Interviewer: How does a binder cover a surface where lysines and acidic groups sit among greasy side chains and exposed strand backbone? That is the problem at this site on bacterial large ribosomal subunit protein bL21.

The target sequence is: MIFKGTIMLAVFENGSKQYKVSVGDLIKIDQIDSPEGSKISFDKILMAFDDKNTELNSTKLSKMKVTGTIKRHGKHKKISVIKFKRRKHYMRSHGHKQSFTEIKIESIK

The starting nanobody, numbered sequentially rather than by an antibody scheme, is: QLQLVESGGGLVQAGGSLRLSCTASGSGWEIGWFRQGPGKEREFVAYIYVYFHMMYYADSVKGRFTISRDNAKNTLYLQMNSLKSEDTAVYYCAALFPMSGYELVWGKGTRVTVSS

Predicted structure:
Amino acid sequence: MIFKGTIMLAVFENGSKQYKVSVGDLIKIDQIDSPEGSKISFDKILMAFDDKNTELNSTKLSKMKVTGTIKRHGKHKKISVIKFKRRKHYMRSHGHKQSFTEIKIESIK
Amino acid sequence: QLQLVESGGGLVQAGGSLRLSCTASGSGWEIGWFRQGPGKEREFVAYIYVYFHMMYYADSVKGRFTISRDNAKNTLYLQMNSLKSEDTAVYYCAALFPMSGYELVWGKGTRVTVSS
Repeated sequence: MIFKGTIMLAVFENGSKQYKVSVGDLIKIDQIDSPEGSKISFDKILMAFDDKNTELNSTKLSKMKVTGTIKRHGKHKKISVIKFKRRKHYMRSHGHKQSFTEIKIESIK
Repeated sequence: QLQLVESGGGLVQAGGSLRLSCTASGSGWEIGWFRQGPGKEREFVAYIYVYFHMMYYADSVKGRFTISRDNAKNTLYLQMNSLKSEDTAVYYCAALFPMSGYELVWGKGTRVTVSS
């Protein structure tokens, strides 16, 4: 049985960034120091809706957690942009690999 | 990459109306409005889930605010009616950043001041 509007969604904050997620999403966030397979929870929730499209008030948000399972850690590919159309020097290629943690969103409750 | 440009803020008398706009450089994402009042944390205002044509509102604005989207112009609107002094805030447009996953991208905000 598939319910329309069964998507529960939330916006949570981790570090200086905010993420919009639903259960089942596989997301990349800034790296955290926990082993693959670990469970992790985020408790700073800016917005959430339940499957009845009811917005959760701030009291309910303060009791909520977004919980996920760490799937892997990795590094983003370095991206280099080289331009030499002018008298100016090449832009130095100095991207750094930003580490990430990939998390499967398991629950929002 | 993704840029959000908000407009339409200003000073308005209580009971009045304003329409905010947010134009995004790109397409195919979910977008909404948040606000931050003086001395308060940023809070949700309205959100539109485009694929299901569902609109969500904070309880404090239901019946007074209407979110809508013009997909051809890639523009999100917030029609604010029956404004109250409590609606005074910086209003932020927020959207999913394509290519970086689930991280929200924010505009710089537009100030709304409701005077009594």

Designer: Every structure and binding outcome here is computed, not measured. Initially, binder Y102 and L104 form backbone hydrogen bonds with target K20 and Q18, and binder E30 makes a salt bridge with that lysine. Binder F34, F44 and Y56 together cover target M47 and F49.

Interviewer: If the binder carried E30N+Y47Q+M54H+Y102W, would binding get stronger?

Designer: No, predicted binding would weaken greatly. Binder E30, Y47 and Y102 all meet target K20 beforehand, while binder M54 grazes target N53. The variant cannot be placed reliably. Removing a charge and a ring beside the lysine may hurt, but no mutation is isolated.

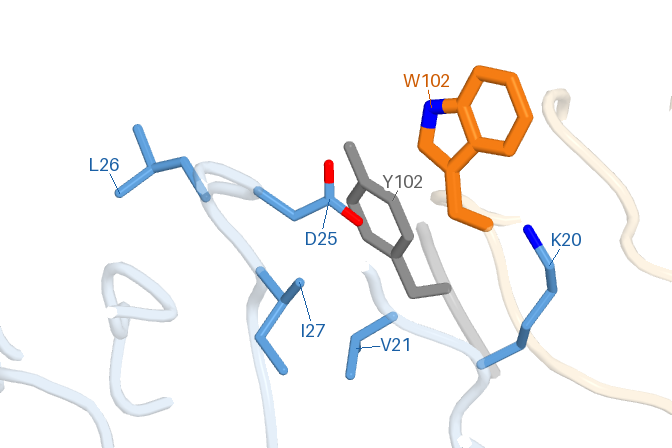
Y102W overlaid on the earlier pose near target K20, D25 and I27, with the old side chain gray, the new orange and target residues blue. These views use one predicted model apiece and draw its polar contacts as dashes; some don't hold up in repeat predictions, and the text doesn't count them.

Interviewer: Is the Y56F variant a stronger binder than the starting design?

Designer: No, it is predicted to be about equivalent. Phenylalanine still rests against target F49 and N53 but loses the hydrogen bond to N53, suggesting that the hydroxyl contributes little.

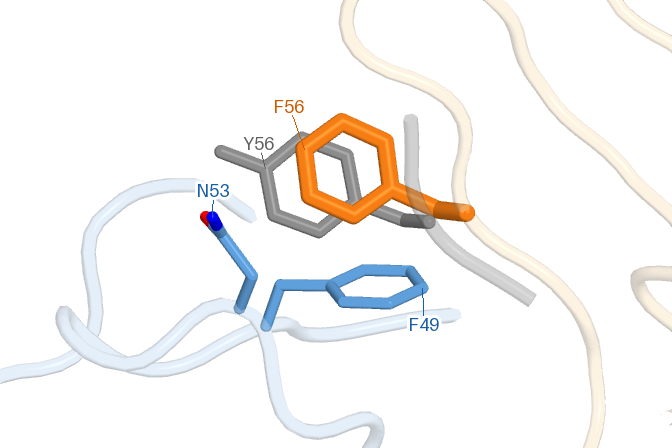
Y56F beside target F49 and N53.

Interviewer: Does the Y56R variant hold onto the target as well as before?

Designer: Yes, about as well in the prediction. Arginine keeps both packing partners and hydrogen bonds to the backbone of target N53, while binder Y47 gains contact with target F49. A long side chain can apparently replace the ring. The starting sequence remains the working design.

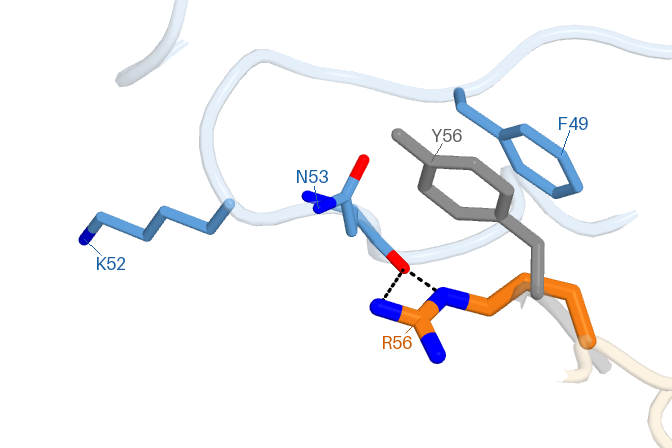
Y56R beside target F49, K52 and N53.

Interviewer: Does Y102H bring about stronger binding?

Designer: Yes, stronger binding is predicted, and Y102H enters the working design. Histidine keeps the backbone bond to target K20 and the packing on target D25 and I27. It adds a hydrogen bond to D25 and packs against K20, which binder Y47 stops touching. The smaller polar ring may fit better between these charged residues.

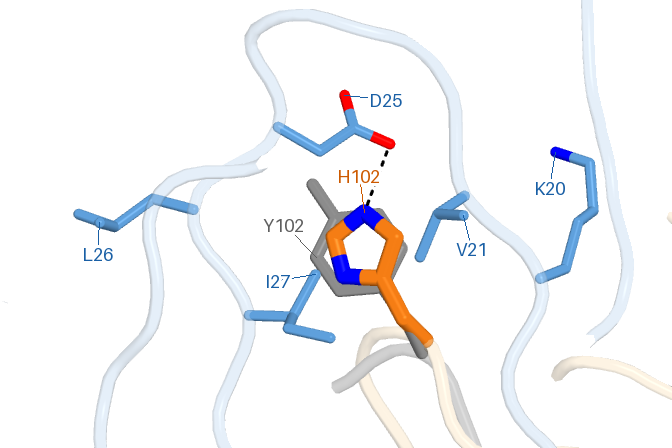
Y102H among target K20, D25 and I27.

Interviewer: What verdict would you give Y56R+L104V?

Designer: Unfavourable; predicted binding goes down. Binder R56 packs as tyrosine does, without the hydrogen bond to target N53. Binder V104 keeps its backbone bond to target Q18 but trades target V11 for Y19. Since Y56R alone is neutral in the starting design, the shorter valine is the likelier cause.

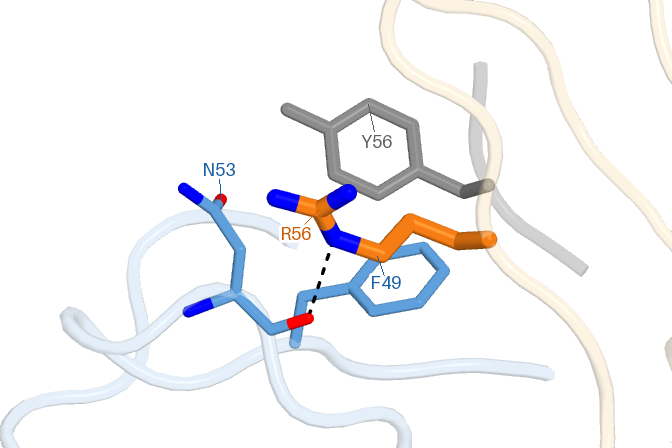
Y56R with target F49 and N53.

Interviewer: Does I31M+V50A+H53G+H102Y disrupt association with the target?

Designer: No, modelled association is essentially unaffected, and the working design stays. Binder positions 31, 50 and 53 make no lasting contact before or after. Restoring tyrosine loses the hydrogen bond to target D25 and packing on K20, but binder Y49 gains contact with target L9 and K20, perhaps compensating.

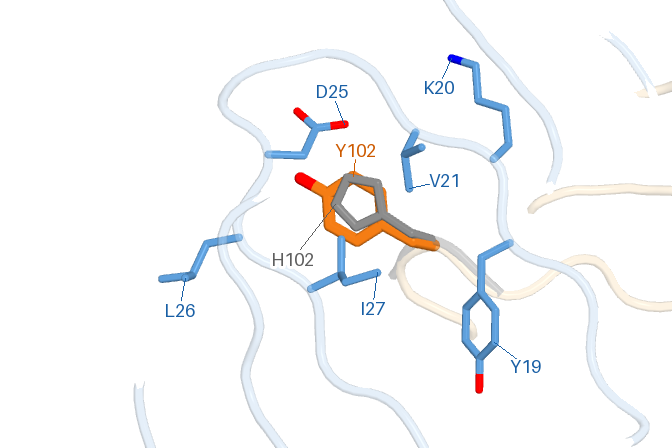
H102Y near target K20, D25 and I27.

Interviewer: Would binding get stronger with M54R+M55T+M99S+S100N?

Designer: Yes, it is predicted to strengthen, and all four mutations carry forward. Binder M54 only brushes target N53, and arginine lightly touches target M8 and D51 too. The other positions have no stable contact either way. Replacing exposed methionines with polar residues might help, but the contacts do not explain the gain.

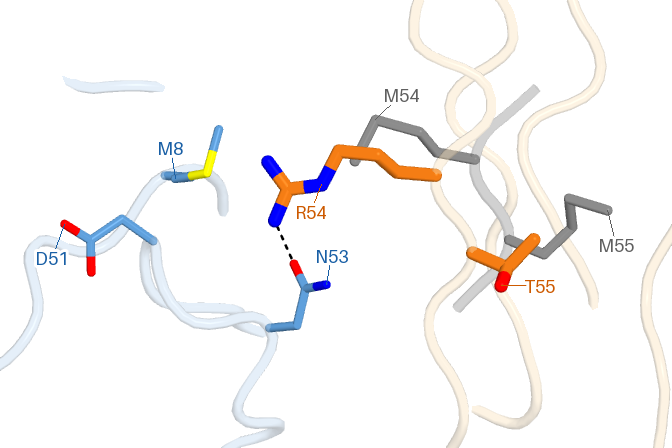
M54R+M55T with target M8, D51 and N53.

Interviewer: Is the W29Y+L96S+F97D+H102Y variant stronger than this working design?

Designer: No, it is predicted to be far weaker. Binder L96 lies against target K20, which serine scarcely reaches. Binder position 102 loses contact with target D25, and binder E103 loses a salt bridge to target K17. Binder positions 29 and 97 stay off the interface, though changing their rings could alter loop shape. The blame cannot be apportioned.

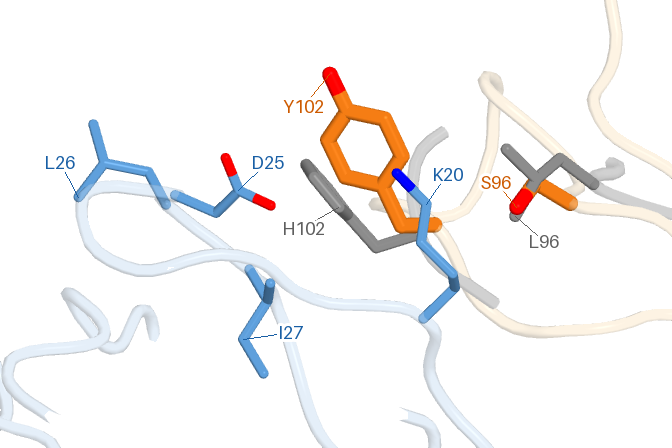
H102Y+L96S near target K20, D25 and I27.

Interviewer: With G28T+E30D, does the binder hold on as well as before?

Designer: Yes, and even better by prediction, so both join the working design. By this stage binder E30 has no steady target contact, whereas D30 forms a salt bridge with target K20. Binder Y49 also settles against that lysine. The shorter acid may position its charge better, although binder T28, which like glycine makes no persistent contact, could help by restricting the loop.

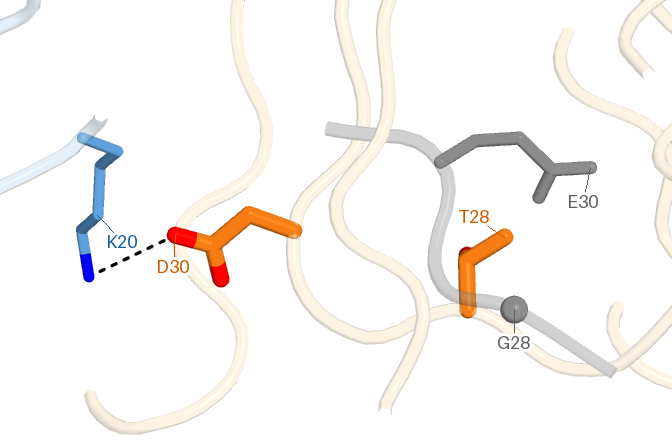
E30D+G28T near target K20, with the old binder overlaid on the new pose.

Interviewer: Does Y47R+Y56F+E103R+L104Q bring about stronger binding?

Designer: No, computed binding weakens sharply, with no dependable pose. In the working design, binder Y47, Y56 and L104 touch the hydrophobic target residues M47, F49 and V11 respectively, and binder E103 pairs with target K17. Reversing that charge while putting polar groups on greasy surfaces plausibly explains the loss.

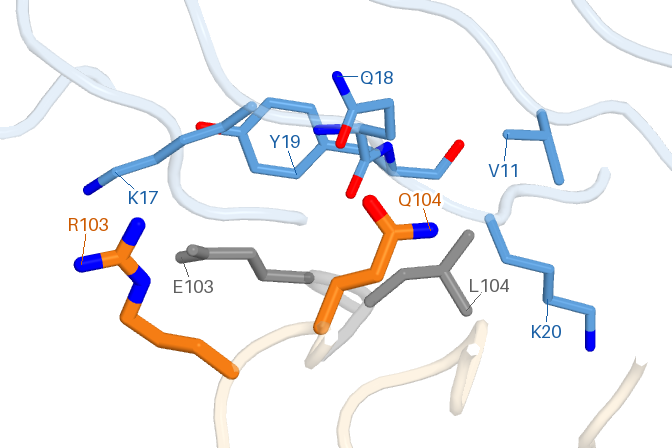
E103R+L104Q overlaid on the earlier pose near target V11, K17 and Q18.

Interviewer: What is your verdict on Y49L+H102I?

Designer: Unfavourable; predicted binding drops a long way. Leucine at binder position 49 keeps target L9 but loses K20. Isoleucine at 102 retains the backbone bond and target I27, but exchanges target D25 for Y19. Both aliphatic replacements give up a charged neighbour, which may outweigh a new contact between binder Y47 and target F49.

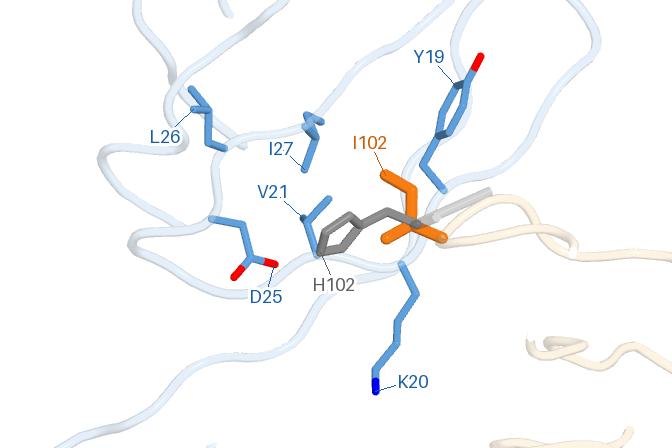
H102I among target Y19, K20, D25 and I27.

Interviewer: Does Y47F+Y49D+H102F+E103K disrupt association?

Designer: Yes, predicted association is severely disrupted, leaving no trustworthy pose. Judging from the old contacts, binder K103 would face the like charge of target K17, and binder D49 would put an acid against target L9. The phenylalanines remove polar groups from rings touching target M47 and D25. Any of these could contribute.

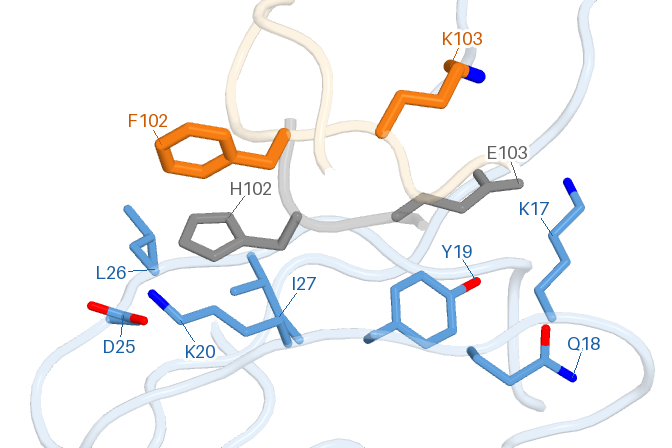
H102F+E103K overlaid on the earlier pose near target K17, D25 and I27.

Interviewer: If the binder carried Y56T+L104W, would binding strengthen?

Designer: No, it is expected to weaken greatly. Binder Y56 spans target L9, F49 and N53, while threonine reaches only F49. Binder W104 keeps leucine's contacts and adds target K20 and M47. Binder R54 and T55 gain contacts with target N53, but binder Y49 leaves target K20, and binder D59 loses a hydrogen bond to target E55. The bulky tryptophan may displace its neighbours while threonine leaves a patch uncovered.

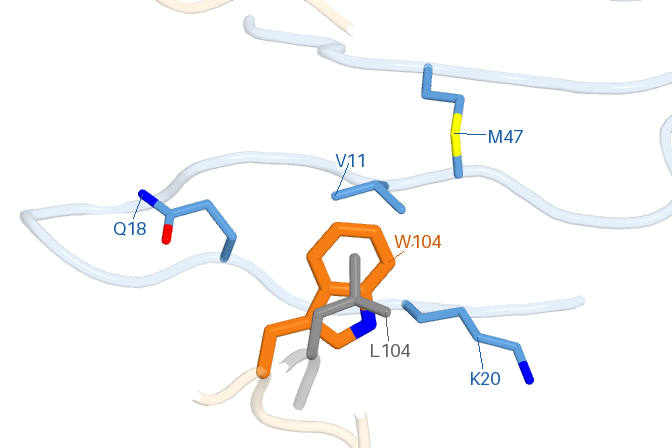
L104W among target V11, Q18, K20 and M47.

Interviewer: Is the Y47F+Y56H variant a stronger binder?

Designer: No, weaker in the prediction. Without its hydroxyl, binder residue 47 loses touch with target M47. Binder H56 keeps target F49 and N53 and adds a hydrogen bond to the latter, but loses target L9. The new bond apparently fails to repay the lost hydrophobic packing, though this trial cannot separate the two mutations.

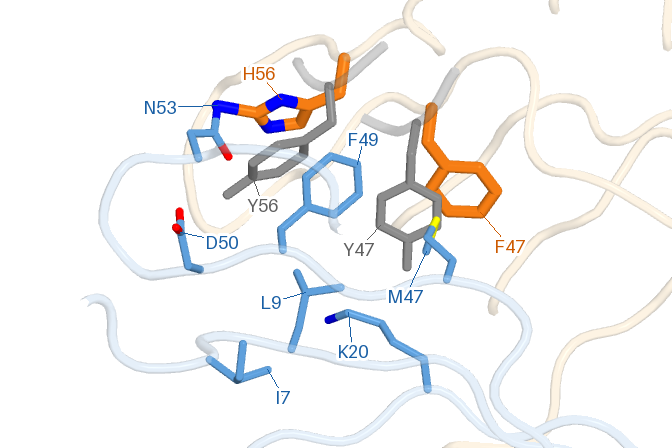
Y56H+Y47F near target L9, M47, F49 and N53.

Interviewer: With H102Y alone, does the working design hold on as well as before?

Designer: No, it is predicted to hold on less well. Both residues bond to the backbone of target K20 and lie against target D25 and I27, so the contacts do not explain the difference. Histidine's earlier hydrogen bond to D25 is absent here, so that bond cannot be the whole reason for its advantage.

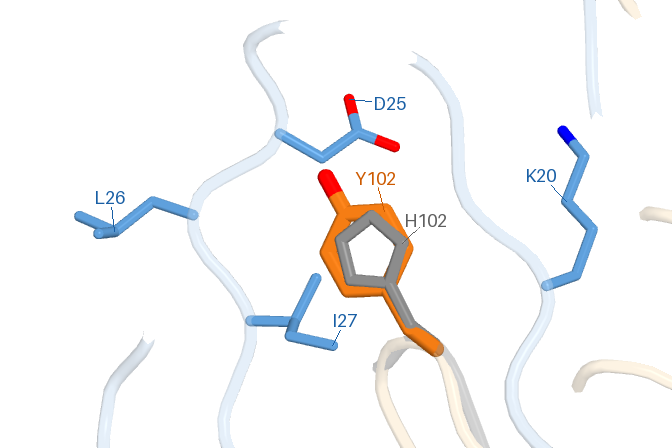
H102Y beside target K20, D25 and I27.

Interviewer: Does Y49H+R54N+E103N+L104H produce stronger binding?

Designer: No, modelled binding weakens drastically, and the variant has no reliable placement. The original residues supply, in order, packing on target L9 and K20, a hydrogen bond to target D51's backbone, the salt bridge to target K17 and packing on target V11. Losing charge, reach and hydrophobic surface together is probably too much.

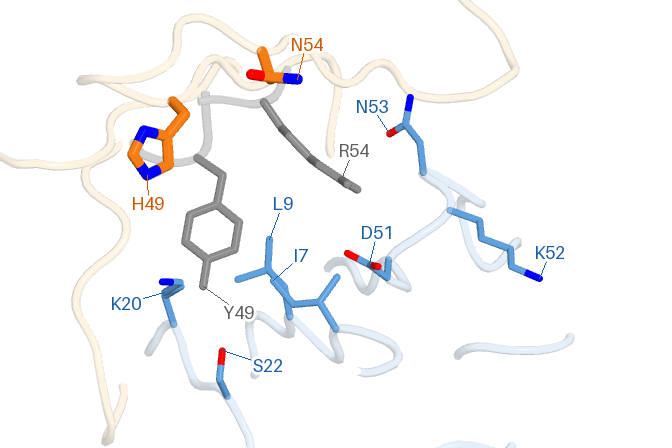
Y49H+R54N overlaid on the earlier pose near target L9, K20 and D51.

Interviewer: What verdict would you give R54K+E103K?

Designer: Unfavourable; predicted binding goes down. Binder K54 loses arginine's bond to target D51 and merely grazes target N53. Binder K103 still lies against target K17 and Y19, but the salt bridge becomes a meeting of positive charges. Repulsion is a likely cause, although the lost hydrogen bond may matter too.

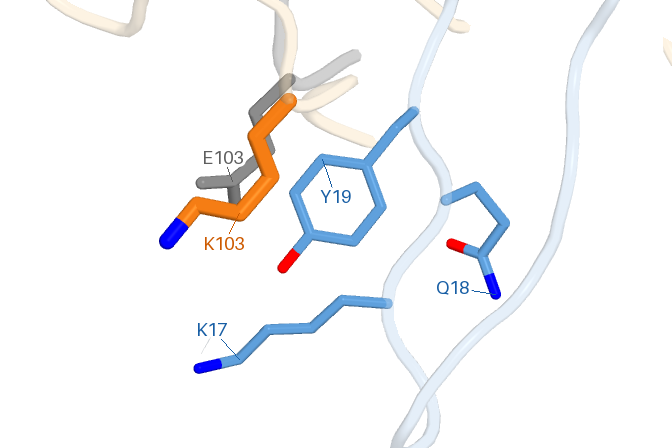
E103K beside target K17, Q18 and Y19.

Interviewer: Which design comes out best overall?

Designer: The one carrying G28T+E30D+M54R+M55T+M99S+S100N+Y102H. It is predicted to bind far better than the start, with a confidently modelled interface.

Its sequence is: QLQLVESGGGLVQAGGSLRLSCTASGSTWDIGWFRQGPGKEREFVAYIYVYFHRTYYADSVKGRFTISRDNAKNTLYLQMNSLKSEDTAVYYCAALFPSNGHELVWGKGTRVTVSS

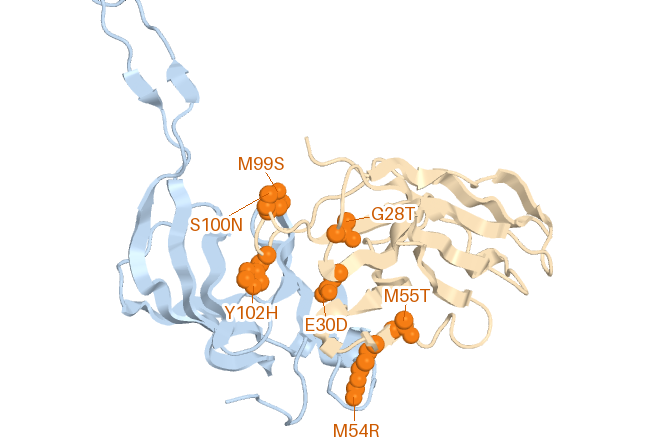
The whole final complex, with the target pale blue, the binder pale orange and side chains that differ from the start as orange spheres.

Interviewer: What does this target want from a binder?

Designer: The predictions favour backbone pairing from binder positions 102 and 104 to target K20 and Q18, with an acid for each nearby lysine: binder D30 for target K20 and binder E103 for target K17. Binder Y49 and L96 flank K20, and binder W106 hydrogen bonds to Q18. Histidine over tyrosine at 102 is the best isolated preference, while a medium hydrophobic side chain, leucine, appears to suit 104.

They also favour covering target L9, M47 and F49 with aromatic rings, here binder F34, F44, Y47, Y49 and Y56, although F34 and F44 are never varied. Binder position 56 tolerates phenylalanine or arginine in the starting design, and arginine at 54 reaches the backbone of target D51.

The predictions disfavour positive charge at binder 103, smaller, bulkier or polar replacements at 104, and trimming the side chains at 49, 56 or 96. Those warnings come from combined mutations, so each is an inference about the individual position.